# Designing a minibinder against a bacterial cytoplasmic protein

A tryptophan offers its broad ring at one side of this site, beside a sheet surface rich in leucine, valine and isoleucine and bordered by polar residues. The target is a bacterial cytoplasmic protein, and the binder has 88 residues.

Target sequence: MSIHADPVKVAPQMYKALLENQRVRVLEARVKPGVTAPMHSHPGSVVYFLADSKAKFTFPDGKTEVIEAKAGHVMWFDHLAHSVEDLGTHEAHVLIIELKH

Starting binder: SSSFSFFANLTAKKMAAYLARFLEALEKGDDAEGLYDDFKKDFGEILQAITGKSPEELDKELKEAFKNPKSALTFLAEFLADFLEANS

A model of the two together, with the target as the first chain:
Amino acid sequence: MSIHADPVKVAPQMYKALLENQRVRVLEARVKPGVTAPMHSHPGSVVYFLADSKAKFTFPDGKTEVIEAKAGHVMWFDHLAHSVEDLGTHEAHVLIIELKH
Amino acid sequence: SSSFSFFANLTAKKMAAYLARFLEALEKGDDAEGLYDDFKKDFGEILQAITGKSPEELDKELKEAFKNPKSALTFLAEFLADFLEANS
């Protein structure tokens, strides 16, 4: 899987584009417990957590990071590529606002 | 950027909360018009500062945007982008 893969193309069952224009793309992402979203990338983005979430990110160099957040939390992510495994007991559910410029 | 000022962080949280409410309305097939007054109260002054538009121009645009959840979501996502650019 390419480290520059579009999440909507490589994991359409997990990433849904809600809207897109020249400046932004808004994705809704759902990952079931124990499931891994395969390697994909995002530009710089704001992530709003719609549900309590615990996930393991795996980066192209093989390093990992565990991210834990409560519903309502907001994070900024610089451009990245990663796979995402849901470590939680509930479906991970996030709104991702990708900034194209 | 990777970090925000306290004010910018708090404002981004409020914007994201509205995005979540608009997403819920879109999924349920509800309208977004009930959120118009609350949004205008929370962000009217910030929108005027960022856009340079008069209160009357913004009121018109907000009413149009908030007629349905998809246009409201689009408006807010673009506003968030503008806000982050102005505060980066």

Structures and outcomes here are all computed, so every change in binding is a prediction rather than a measurement.

Initially, binder F4 rests on that tryptophan, target W76. Binder helix 1 covers target Y48, V74 and I97, while helix 4 reaches target L18, L19, N21, R23 and V46. Each variant is compared with the current lead, beginning with this design. All swaps are in the binder.

## A12L and K70H

My read on A12L with K70H is a gain in predicted affinity. In helix 1, leucine reaches target V74, where alanine made no steady contact. In helix 4, histidine brushes target L19 as well as L18. Binder L84 also meets target W76, while binder E85 loses its salt bridge to target R23. Extra hydrophobic burial may explain the gain, though neither swap is isolated. Both are carried forward.

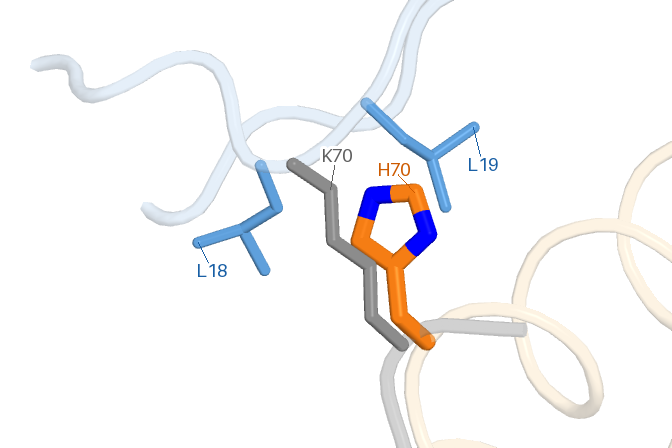
K70H beside target L18 and L19, with the old side chain gray, the new one orange and target residues blue. Each close-up shows one of several predicted models, with close polar atoms joined by dashes; some don't hold up in repeat predictions, and the text doesn't count them.

## E78G

The predicted effect of E78G is much weaker binding. Binder E78, in helix 4, hydrogen-bonds to target N21, and without it the complex has no reliable arrangement. Glycine removes that bond and may also loosen the helix.

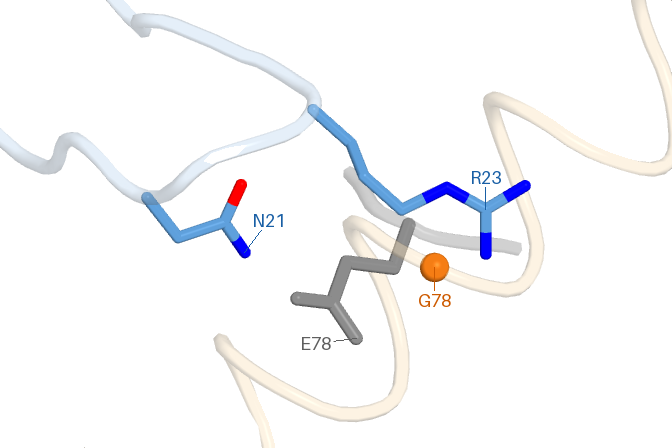
E78G with target N21 and R23.

## H70Y, L73F and E78A

Against the current lead, H70Y, L73F and E78A are predicted to bind far more weakly. No dependable pose emerges. Larger rings might crowd target L18 and L19, but alanine also removes the bond to target N21, which could be enough.

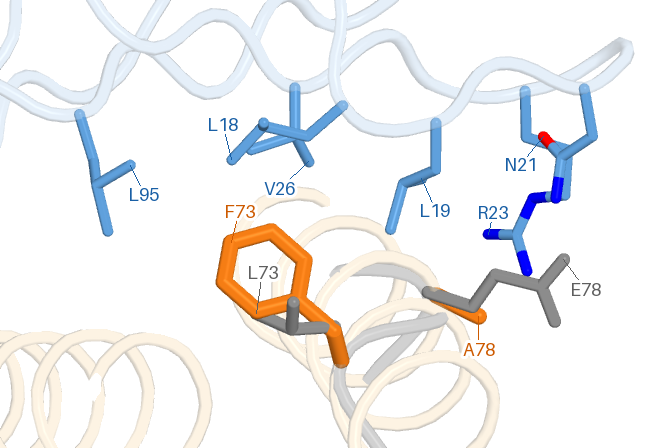
L73F and E78A, laid onto the earlier pose, with target L18, L19, N21 and R23.

## E78K

E78K is expected to weaken binding sharply. The binder's placement becomes uncertain. Lysine cannot accept a hydrogen bond from target N21 and brings positive charge near target R23, so length and polarity alone seem insufficient.

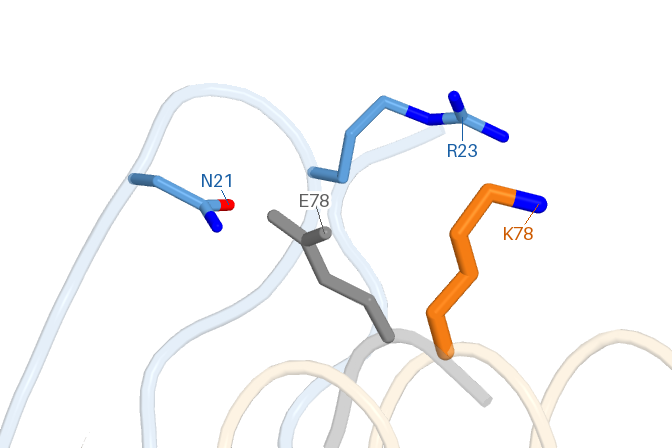
E78K with target N21 and R23.

## F4D, A16I and E27N

I read F4D, A16I and E27N as a large predicted loss, with no convincing pose. Aspartate removes the ring lying on target W76, and branched isoleucine may not fit against target Y48. Either could outweigh any relief from neutralizing binder E27, a helix 1 acid close to target E28.

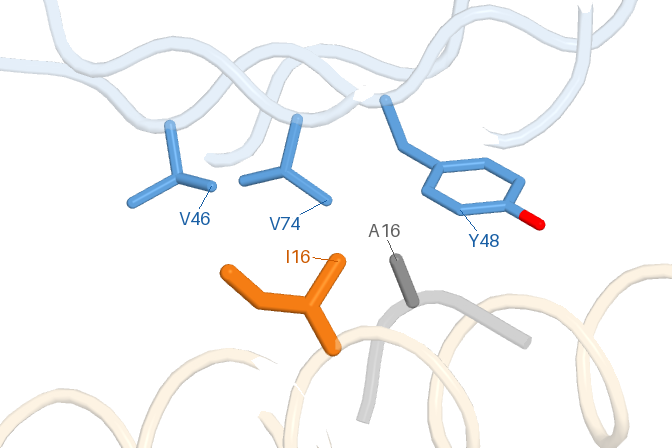
A16I with target V46, Y48 and V74.

## D82W

With D82W, computed binding gets much weaker. Binder D82, in helix 4, forms a salt bridge with target R23. Tryptophan trades that charge for bulk, and the model no longer settles on a complex.

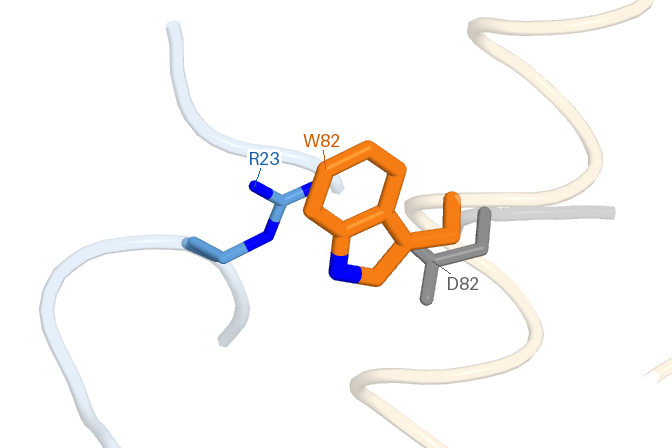
D82W with target R23.

## K13R, E27M and D82P

K13R, E27M and D82P fall far below the current lead in predicted binding. The pose is unresolved, leaving the effects near target V74 and E28 unknown. Proline is the natural suspect, since it removes the bridge to target R23 and tends to break helices.

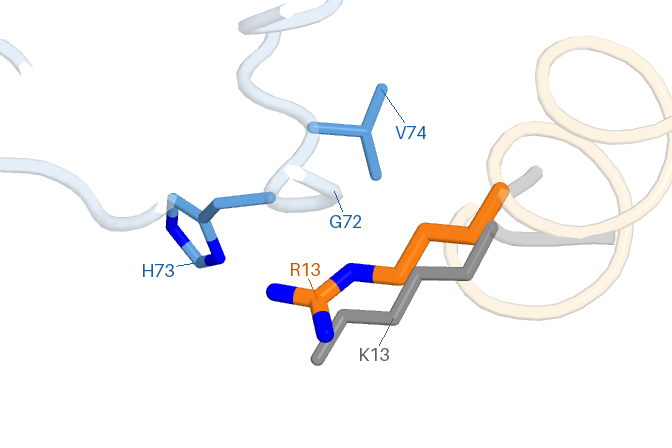
K13R, laid onto the earlier pose, with target G72, H73 and V74.

## A20S and L73Y

A20S with L73Y greatly weakens modelled binding. Binder A20 had grazed target Y48, L50 and L95, and binder L73 had rested on target L19. No trustworthy pose remains. Both swaps bring hydroxyls to greasy surfaces, where burying them may be costly.

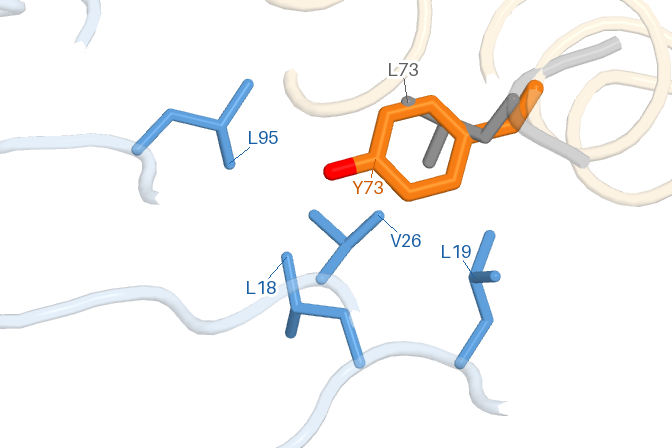
L73Y with target L18, L19, V26 and L95.

## D82I

My read on D82I is a steep loss in predicted affinity. Isoleucine still lies against target R23 but cannot form the salt bridge, and binder L23 leaves target E28. Together with D82W, this suggests that the charge matters more than mere contact.

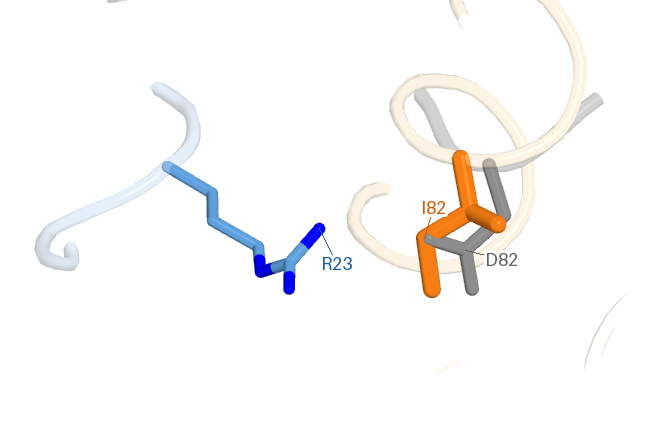
D82I with target R23.

## A16G

The predicted effect of A16G is much stronger binding. Alanine pressed against target Y48, whereas glycine only skims it. Binder H70 gains a hydrogen bond to the backbone of target L18, while binder L23 leaves target L95. Glycine usually destabilizes helices, but here losing a methyl group may let the binder seat better. This becomes the current lead.

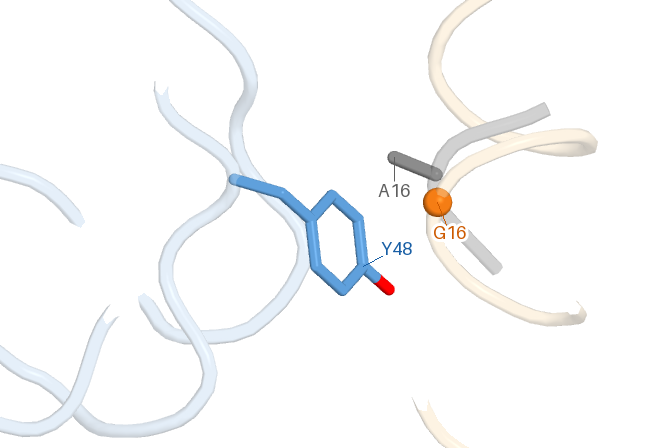
A16G with target Y48.

## E27K, L73A and E78R

Next to the current lead, E27K, L73A and E78R are predicted to be far weaker, with no clear docking arrangement. Lysine could complement target E28, but alanine gives up coverage of target L18 and L19, and arginine replaces the glutamate bonded to target N21.

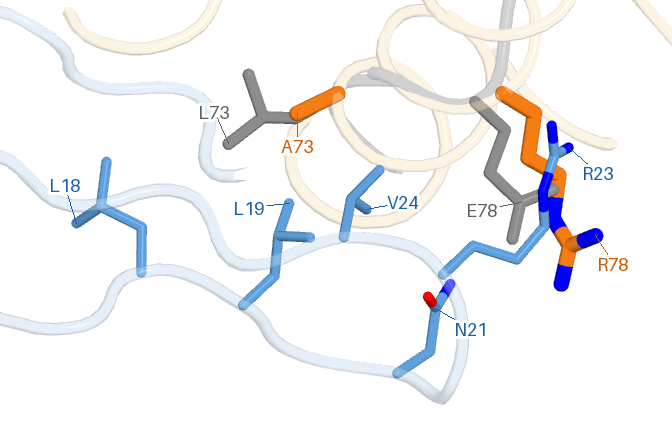
E78R and L73A, laid onto the earlier pose, with target L18, L19, N21 and R23.

## N9Q, G16A and L84V

N9Q, G16A and L84V are expected to weaken binding substantially. Glutamine loses a faint contact with target V74, while valine, in helix 4, adds target L99 to its contact with W76. Alanine presses on target Y48 again, binder L12 leaves target V74, and H70 loses its backbone bond. Undoing the helpful glycine swap is the likeliest cause.

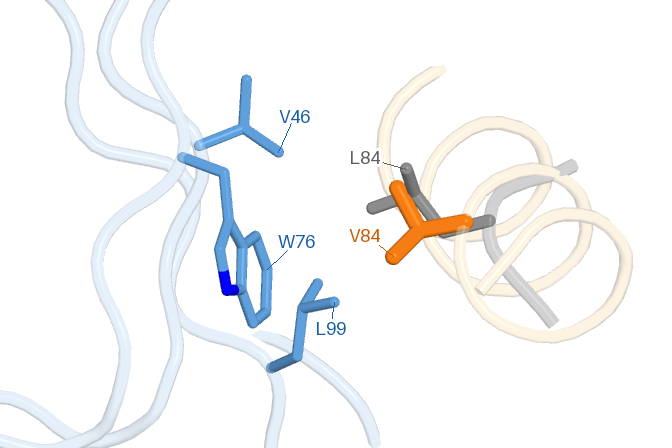
L84V with target V46, W76 and L99.

## L12I, E27D and L84A

I read L12I, E27D and L84A as a large drop in predicted affinity. Isoleucine keeps contact with target V74, and the shorter acid withdraws from target E28. Alanine, however, loses target W76 and only brushes L99, suggesting that position 84 needs more bulk.

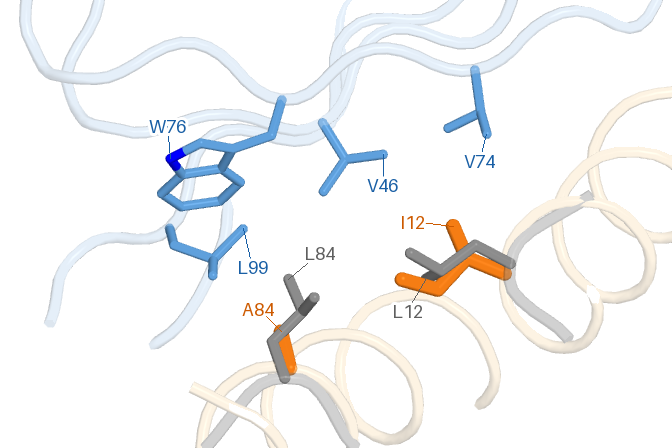
L84A and L12I with target V46, V74, W76 and L99.

## N9L, L12G and T74S

With N9L, L12G and T74S, modelled binding becomes much weaker. Positions 9 and 12 both lose target V74, and binder L19 leaves target I97. Serine, like threonine, lightly touches target L19 and N21. Binder E27 gains a salt bridge to target R30, apparently too little to repay the lost hydrophobic contact.

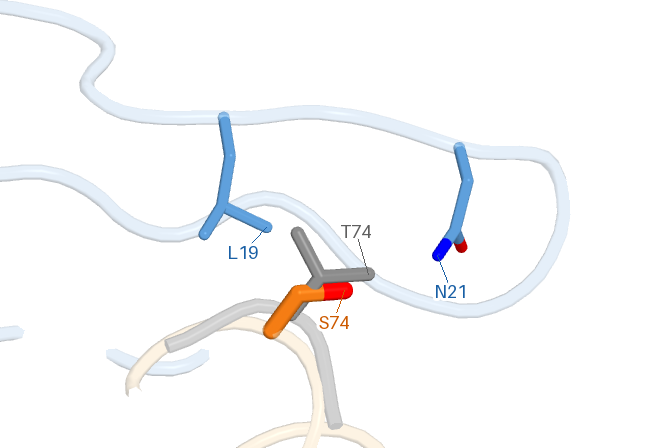
T74S with target L19 and N21.

## L12W, K13R and L84Q

L12W, K13R and L84Q come out weaker than the current lead in predicted binding. Arginine hydrogen-bonds to target H73, and glutamine contacts target W76 and L99, but tryptophan merely grazes target V46 and V74. Binder F4 moves from target W76 to E65, I67 and F77, and H70 loses its backbone bond. The new contacts seem not to compensate for this rearrangement.

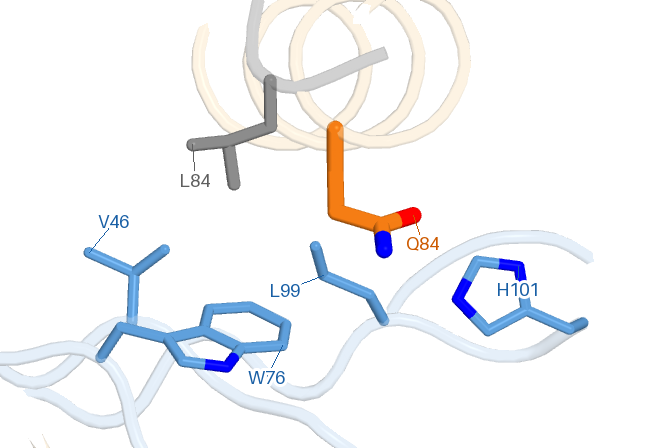
L84Q with target V46, W76, L99 and H101.

## E27R, G34K and L84V

E27R, G34K and L84V improve modelled binding. Arginine turns the repulsion from target E28 into a salt bridge, although it sits near positive target R30. Valine again spans target W76 and L99, and position 34, in helix 2, stays off the interface. Binder L80 gains target I97, while H70 loses its backbone bond. The charge reversal plausibly helps, but is not isolated. All three are carried forward.

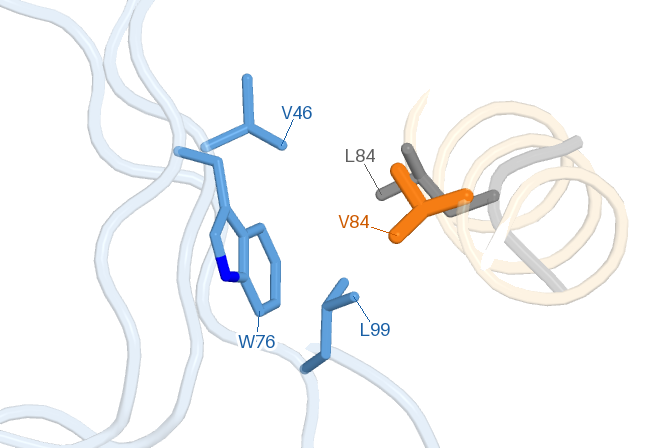
L84V with target V46, W76 and L99.

## A17I, L19E and E78S

My read on A17I, L19E and E78S is a major loss in computed affinity. Position 17 loses its light touch on target Y48. Position 19 leaves target I97 and lays a charge against Y48 and L95, probably at a cost in lost hydration. Serine keeps a hydrogen bond to target N21, but binder R27 loses its bridge to target E28.

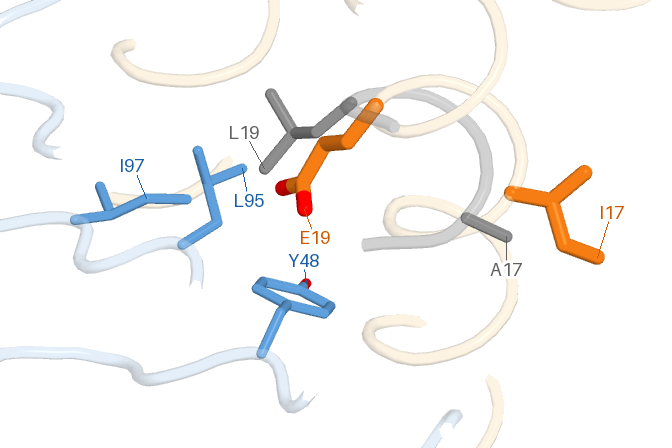
L19E and A17I with target Y48, L95 and I97.

## E33K

The predicted effect of E33K is weaker binding. Neither side chain at this helix 2 position steadily touches the target, and binder E85 even regains its bridge to target R23. The contacts do not explain the result.

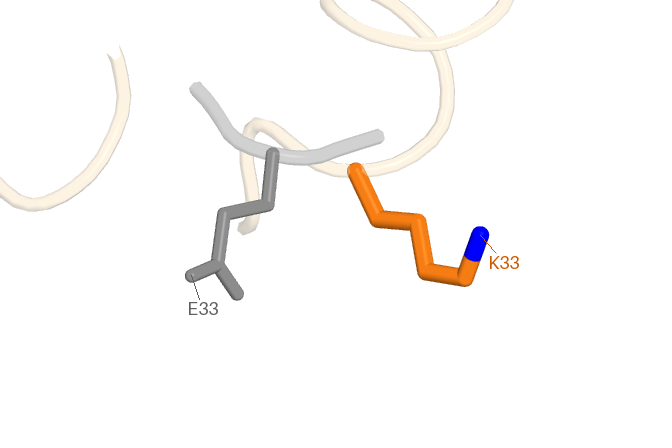
E33K, with no target residue close enough to draw.

## S2I, E56K and L73M

Compared with the current lead, S2I, E56K and L73M are predicted to bind more strongly. In the N-terminal loop, isoleucine nestles against target W76, which serine only brushed. Flexible methionine covers target L18 as well as L19, while position 56, in helix 3, stays away from the target. Binder H70 recovers its backbone bond and A77 meets target V24. Fuller hydrophobic coverage is a reasonable explanation, and all three swaps are kept.

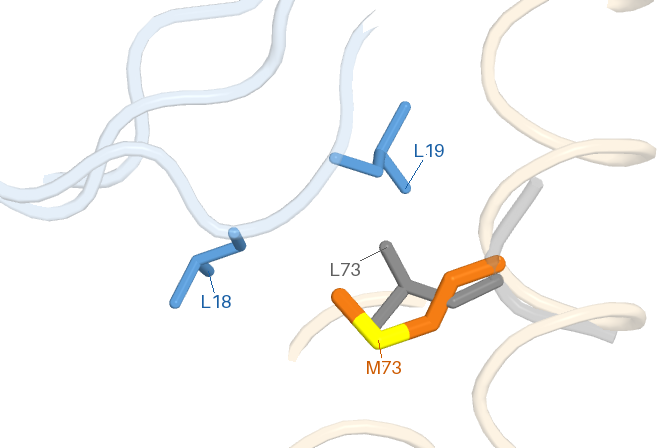
L73M with target L18 and L19.

## What this target wants from a binder

The best design carries S2I, A12L, A16G, E27R, G34K, E56K, K70H, L73M and L84V. Its modelled interface is confident, and its predicted binding far exceeds that of the start.

Final binder: SISFSFFANLTLKKMGAYLARFLEALRKGDDAEKLYDDFKKDFGEILQAITGKSPKELDKELKEAFKNPHSAMTFLAEFLADFVEANS

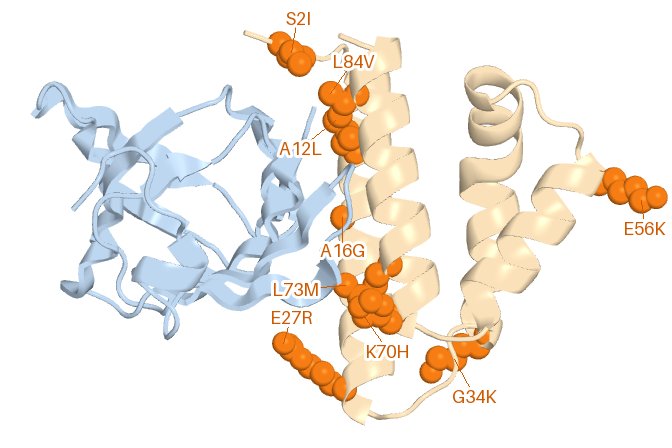
The whole final complex, with the target pale blue, the binder pale orange and changed side chains as orange spheres.

The predictions favor broad hydrophobic coverage. Binder I2, F4 and V84 surround target W76, binder L12 covers target V74, and binder L19 and L80 meet target I97. Binder M73 lies across target L18 and L19, with H70 bonding to the L18 backbone. Most of these positions changed only alongside others, so their individual contributions remain uncertain.

Single swaps give the clearest guidance: the predictions favor glycine at binder position 16, opposite target Y48, glutamate at 78 for target N21, and aspartate at 82 for target R23. Arginine at 27, facing target E28, has more tentative support.

The predictions disfavor removing either of those helix 4 acids or putting lysine at 33. Less conclusively, they argue against rings at 73, a charge at 19, and shrinking 12 to glycine or 84 to alanine.